A phenylalanine on a loop stood out at this site, its aromatic ring a meeting point for side chains of the starting binder. It belonged to our target, a rubredoxin-like domain-containing protein from Weeksellaceae, and the binder was a nanobody.

Target sequence: MIEYNCRVCGFNIFPDEFWEDESPTYLICPCCGCESGNDDYKIDSIKQYRDIWISKGAKWFNPKEIPEDWHLEEQLEKIPTKFR

Starting nanobody: QVQLQESGGGLVQAGGSLRLSCAASGRNSFPFNNGWFRQAPGKEREFVAAINWFLDETKYVDSVKGRFTISRDNSKNTVYLEMNSLKPEDTAVYYCGATRLISDIAVRPEDYDYWGQGTQVTVSS

In silico complex, binder last:
């Protein structure tokens, strides 16, 4: 199973991959800064990372990659249910 | 595995300015917590400044407040130390350090996982 959506913030990195089955790619999400395989291995770690990131204003790790008309709530809806 | 490389050191006249750079590379190429430390001959490595991008926090040792500014550019995997109003007592080897820490800002050398090789800063009177 290939995962294109960040487990923390829902950012879609297609055609790159955050996870391939149980193997992380170690890519850093340009939105929330989460590194696959480091920050997103366990659900409790995912939720803690997300909570802190949102409380600090949900700022982009790489601001040059912010899409037009970006909205936090719409992106969070893209998080797979099992990581919410 | 993060590799850090400092640059920007040199000889400068008292009152002058320098900007140090710390470029990160490797698989986890930009940990959230970055610090600058310095070591004069015969002394222990001492804290200068730290930044934690994730927590949006910075800290400075009192002797450099108002003169030094730490910053980072995530797109370039680089941390900077802008040093103004330099004094002879700022003379030291400056080291950048890094750790991936999301719960607090790291200010002690033992909190850091990765270190650069150091760059010499010499401030003449």
């Amino acid at each position: 199973m290939i995962e294109y959506n960040c487990r923390v913030c829902g950012f879609n990195i297609f055609p790159d991959e955050f996870w391939e089955d149980e193997s992380p790619t170690y890519l850093i999400c340009p939105c929330c800064g989460c590194e696959s395989g480091n920050d997103d291995y366990k659900i409790d770690s995912i939720k803690q990372y997300r909570d802190i990131w949102i409380s600090k204003g949900a700022k982009w790790f790489n601001p040059k990659e912010i899409p037009e008309d970006w909205h936090l709530e719409e992106q969070l809806e893209k998080i797979p249910t099992k990581f919410r | 595995q993060v590799q850090l490389q400092e640059s920007g050191g040199g000889l400068v006249q008292a009152g002058g300015s320098l900007r140090l750079s710390c470029a990160a590379s490797g698989r986890n190429s930009f940990p959230f917590n970055n610090g600058w430390f310095r070591q004069a001959p015969g002394k222990e490595r001492e804290f200068v400044a730290a930044i934690n991008w994730f927590l949006d926090e910075t800290k400075y040792v009192d002797s450099v407040k108002g003169r030094f500014t730490i910053s980072r550019d995530n797109s370039k995997n680089t941390v900077y130390l802008e040093m103004n109003s330099l004094k002879p007592e700022d003379t030291a080897v400056y080291y950048c350090g890094a750790t991936r820490l999301i719960s607090d800002i790291a200010v002690r050398p033992e909190d850091y996982d990765y270190w650069g090789q150091g760059t010499q800063v010499t401030v003449s009177s």

Every structure and every shift in binding came from computation, and none was checked by experiment. Numbering ran sequentially along each chain, with no antibody scheme.

That phenylalanine, target F61, met binder F30 and F32 from CDR1, W53 from CDR2 and N74 from the framework, while CDR3 reached target G33, D39 and Y49. Each mutant was built from, and compared with, the best design so far, which we will call the parent.

## Mutant 1: R100D

Should R100D be made, the prediction ran, recognition of the target would deteriorate sharply. This CDR3 arginine had formed a salt bridge with target D39 and a hydrogen bond to the backbone of target G33. With aspartate, the nanobody could not be placed reliably. A short, negative side chain probably suited this acidic patch poorly, and the starting design remained the parent.

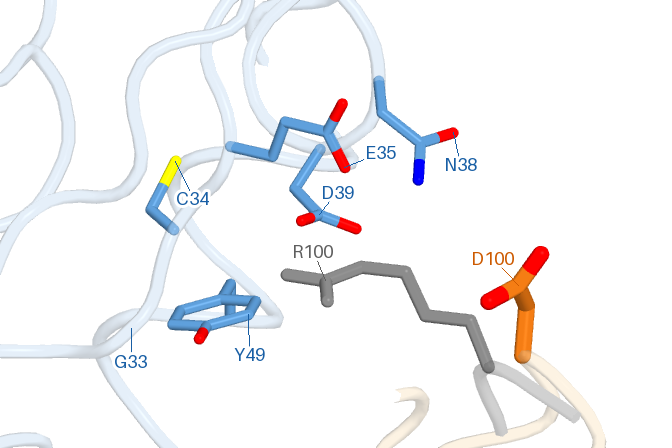
R100D, with the old side chain in gray, the new one in orange, and target residues including G33, E35 and D39 in blue. Dashes in these pictures mark polar contacts in a single prediction; only those that persist from model to model count as bonds in the text.

## Mutant 2: F32V

The F32V form was predicted to grip the target about as tightly as the parent. In CDR1, the phenylalanine had rested against target G33, Y49 and F61. Valine made no lasting contact, and binder R100 lost its hydrogen bond to target G33. The contacts did not explain why these losses cost so little. The substitution was not kept.

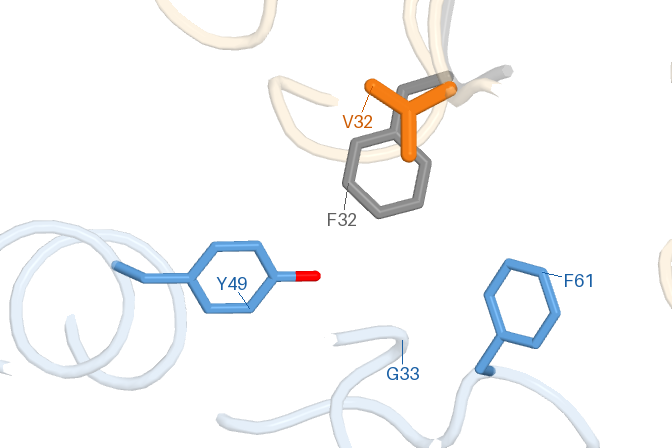
F32V beside target G33, Y49 and F61.

## Mutant 3: D56G+T99E

Benchmarked against the parent, D56G+T99E ranked far lower for predicted binding. Binder D56 in CDR2 had paired its charge with target K59, whereas T99 in CDR3 had no regular partner. No dependable complex emerged. Glycine removed the salt bridge and may have loosened the loop, and glutamate may have disturbed CDR3, but their effects could not be separated. Both were dropped.

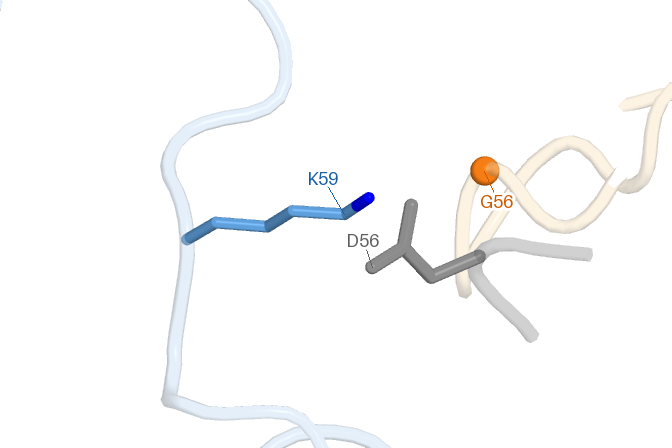
D56G near target K59, with the mutant laid onto the parent's pose.

## Mutant 4: N28T

When introduced into this binder, N28T impaired modelled binding. The CDR1 asparagine had only grazed target E35, yet with threonine the binding geometry became uncertain. So faint a contact explained little, though a branched side chain might have altered the loop's shape. Asparagine stayed.

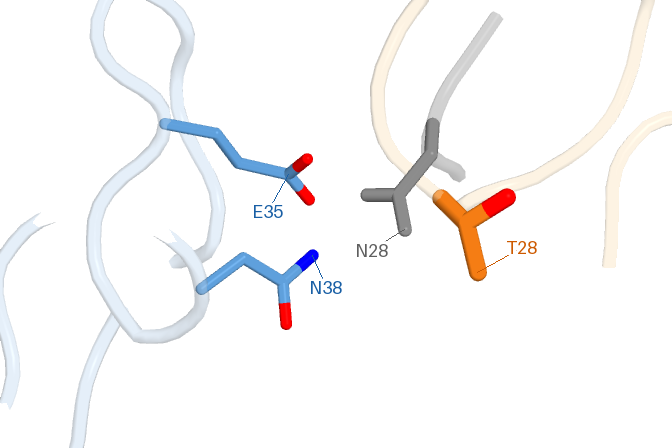
N28T with target E35 and N38.

## Mutant 5: W53D+R100N

Applied to this binder, W53D+R100N was predicted to be highly detrimental. The CDR2 tryptophan had lain against target K59 and F61, with a backbone hydrogen bond to K59, while binder R100 had held target G33 and D39. The mutant found no convincing position and was discarded. Losing either the broad ring or the arginine's long reach could have been responsible.

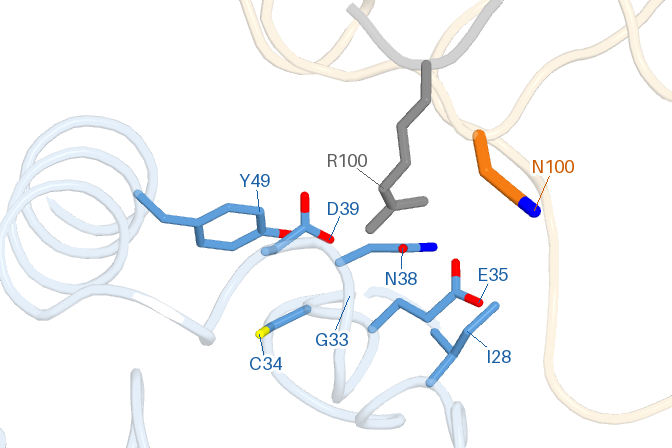
R100N among target residues including G33, E35 and D39.

## Mutant 6: L55Y

The computed consequence of L55Y was greatly weakened binding. This CDR2 leucine had made a backbone hydrogen bond to target K56, and with tyrosine there was no trustworthy arrangement to inspect. Tyrosine could in principle make the same bond, so its bulk may have kept the backbone from approaching. Leucine was retained.

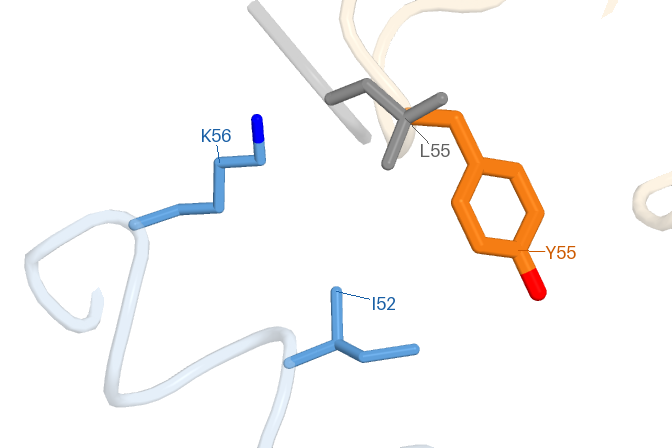
L55Y next to target I52 and K56.

## Mutant 7: F54L+T99A

Should F54L+T99A be made, recognition was expected to improve. Leucine in CDR2 nestled against the same target residues as phenylalanine had, Y49, I52 and W53, all helical. Neither threonine nor alanine at CDR3 position 99 held a steady contact.

Elsewhere, binder W53 gained contact with target C32 but lost its backbone hydrogen bond to target K59. Binder R100 picked up target N38, and binder F32 let go of target G33 and F61. A smaller hydrophobic side chain may have let CDR2 settle differently, though alanine could also have contributed. This mutant became the parent.

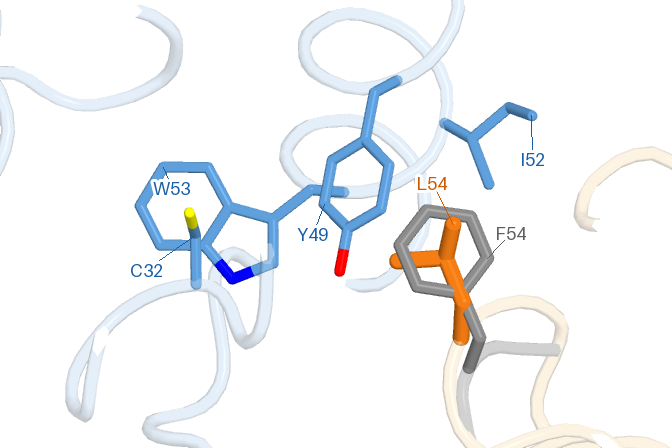
F54L against target C32, Y49, I52 and W53.

## Mutant 8: S29Y+L54Y

The S29Y+L54Y form gripped the target far less tightly in the prediction. Binder S29 in CDR1 had just brushed target I28, and binder L54 had sat against target Y49, I52 and W53. With the two tyrosines, no clear docking was found. Either could have crowded the interface or brought a hydroxyl onto a greasy surface, and neither was adopted.

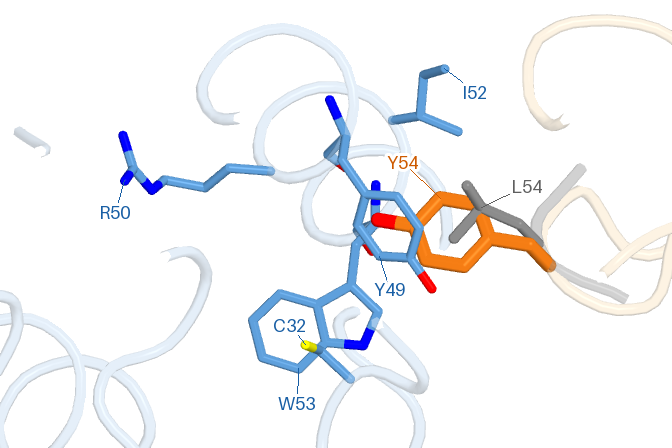
L54Y, superimposed on the parent's pose, with target residues including Y49, I52 and W53.

## Mutant 9: W53N

Set against the parent, W53N ranked far lower for computed binding. The CDR2 tryptophan had spanned target C32, W60 and F61, and asparagine left the complex poorly defined. This time the position was changed alone, and the result suggested that a small polar group could not replace the broad aromatic face. Tryptophan stayed.

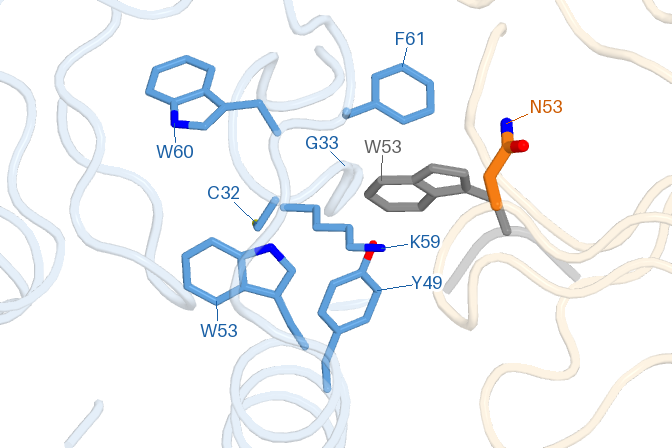
W53N on the binder, facing target residues including C32, W60 and F61.

## Mutant 10: R27N

When introduced into the parent, R27N severely impaired predicted binding. This CDR1 arginine had no persistent contact with the target, yet without it the nanobody's placement became unreliable. The parent's contacts offered no explanation, although attraction to nearby acidic target residues was one possibility. The parent stood.

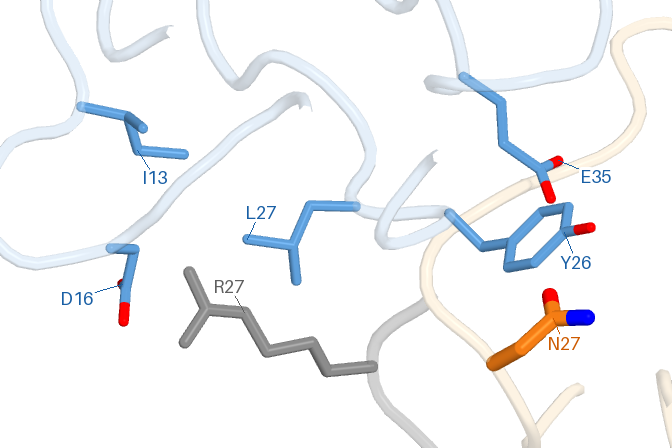
R27N, overlaid on the parent's pose, with target residues including D16, Y26 and E35.

## Mutant 11: F30I

Applied to this binder, F30I was predicted to be beneficial. The CDR1 phenylalanine had by now only skimmed target I28, and isoleucine touched target I28 and F61 just as lightly. The gains appeared in its neighbours. Binder N28 formed a hydrogen bond to the backbone of target Y26, binder P31 settled on target I28, and binder F32 regained target F61. The smaller side chain seemed to let the whole loop sit better, and F30I was carried forward.

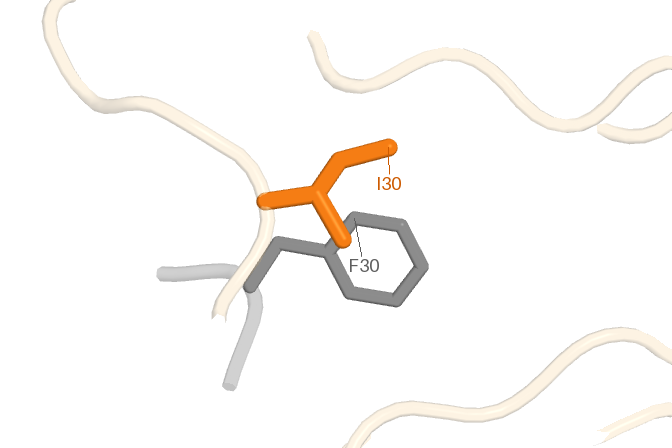
F30I, with no target residue close enough to be drawn.

## Mutant 12: P31S+L101F

The predicted consequence of P31S+L101F was much weaker binding. The CDR1 proline had leaned on target I28, while L101 in CDR3 had no stable contact. The mutant gave no credible complex and was set aside. Serine may have cost the loop both packing and stiffness, but the added phenylalanine could not be ruled out.

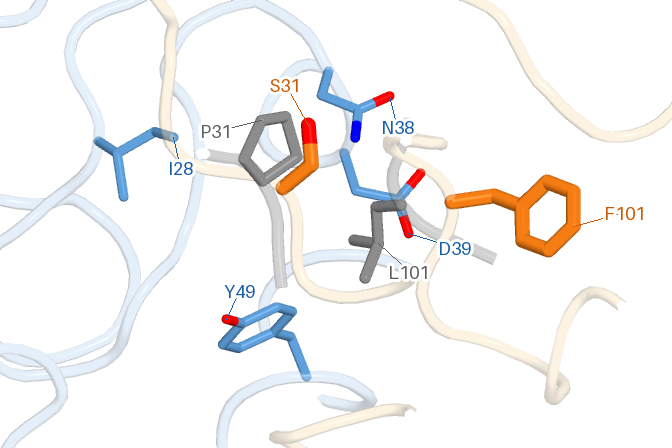
P31S+L101F, laid onto the parent's pose, with target I28, N38, D39 and Y49.

## Mutant 13: P31L+F32G

Should P31L+F32G be made, recognition was expected to deteriorate steeply. These CDR1 neighbours had covered target I28 with proline, and target Y49 and F61 with phenylalanine. No reliable binding mode survived. Since valine had been tolerated at position 32 in an earlier parent, the missing ring was perhaps not the whole story: removing proline and adding glycine may have made the loop too flexible. The parent was unchanged.

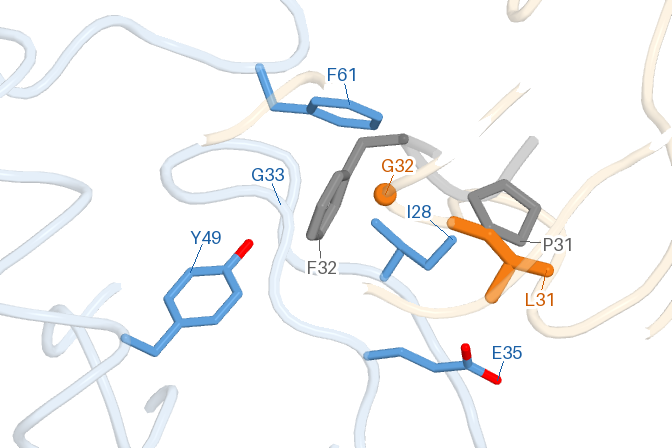
P31L+F32G, placed on the parent's pose, with target residues including I28, Y49 and F61.

## Mutant 14: R100Q+L101R

The R100Q+L101R form was predicted to grip the target more tightly. In this parent, binder R100 had made a salt bridge with target E35, hydrogen-bonded to the backbone of target G37 and rested on target N38. Glutamine instead lay against target E35 and D39, with hydrogen bonds to D39 and the backbone of target G33. Binder R101 found no steady partner, but binder I102 gained target Q48.

A neutral amide could apparently serve this acidic patch, while the new arginine preserved the charge of CDR3. Neither substitution could be credited alone, and both entered the parent.

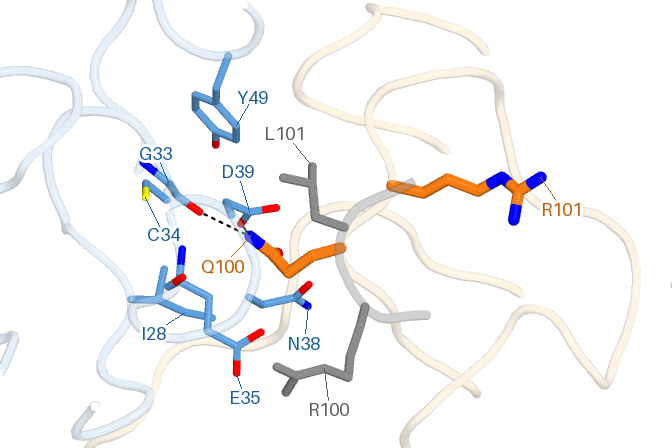
R100Q+L101R with target residues including G33, E35, N38 and D39.

## Mutant 15: L54F+Q100R

Benchmarked against the parent, L54F+Q100R ranked far lower for modelled binding. Phenylalanine met target Y49, I52 and W53, just as leucine had. Arginine kept glutamine's hydrogen bond to target G33 and formed salt bridges with target E35 and D39, and binder D56 gained one with target K59. However, binder P31 came away from target I28, and framework S75 lost a backbone hydrogen bond to target K64.

The two restored, larger residues may have shifted how the nanobody sat, although the contacts hardly accounted for so large a fall. Extra salt bridges were no guarantee of a better prediction, and the mutant was dropped.

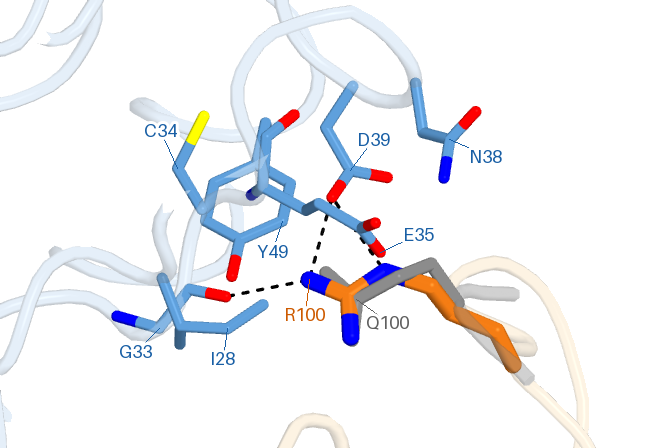
Q100R near target residues including G33, E35 and D39.

## Mutant 16: Y114L

When introduced into this binder, Y114L improved predicted binding. The CDR3 tyrosine had hydrogen-bonded to target E35, whereas leucine made no lasting contact, and binder S75 lost its backbone hydrogen bond to target K64. The contacts showed only losses and left the gain unexplained. The substitution was kept.

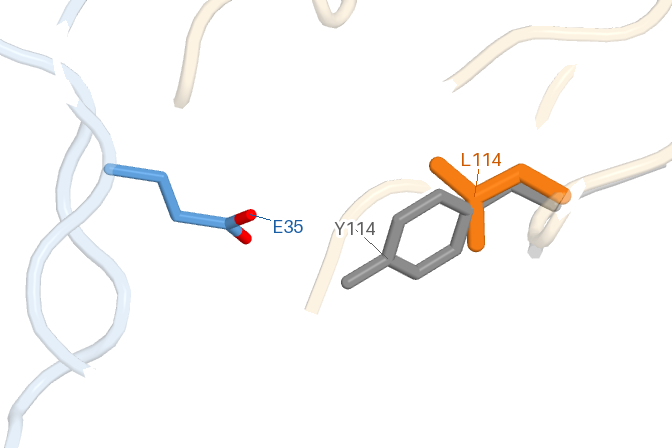
Y114L with target E35.

## The resulting design and its interface

The best design overall carried F30I+F54L+T99A+R100Q+L101R+Y114L. It ranked far above the start for predicted binding, and its interface was modelled with confidence.

Final nanobody: QVQLQESGGGLVQAGGSLRLSCAASGRNSIPFNNGWFRQAPGKEREFVAAINWLLDETKYVDSVKGRFTISRDNSKNTVYLEMNSLKPEDTAVYYCGAAQRISDIAVRPEDYDLWGQGTQVTVSS

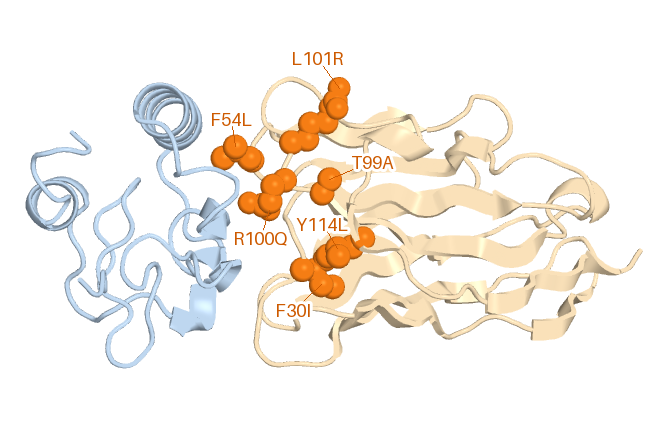
The whole final complex, with the target in pale blue, the binder in pale orange and the side chains that differ from the start as orange spheres.

So what did this target want? In CDR2, the predictions favored a broad aromatic at position 53, where tryptophan finally covered target C32, W53, K59, W60 and F61. Beside it, they favored leucine at 54 against target Y49, I52 and W53, though that position was never changed alone, and leucine over tyrosine at 55.

In CDR1, they favored isoleucine over phenylalanine at 30, with its neighbours preserved. Binder R27 ended in a salt bridge with target D16, binder N28 hydrogen-bonded to the backbone of target Y26 and I28, and binder S29 and P31 pressed on target I28. Binder F32 and framework R72 and N74 helped surround target F61.

In CDR3, they favored a hydrogen-bond donor at 100 long enough to reach target G33 and D39, best as glutamine paired with arginine at 101. Binder I102 lay against target Q48 and Y49, and leucine was preferred to tyrosine at binder position 114.

The things to avoid in the binder, by these predictions, were an acid at 100, a small polar residue at 53, asparagine at 27 and threonine at 28. Paired substitutions also cautioned against losing binder P31 or D56, or placing large rings at 29 and 54.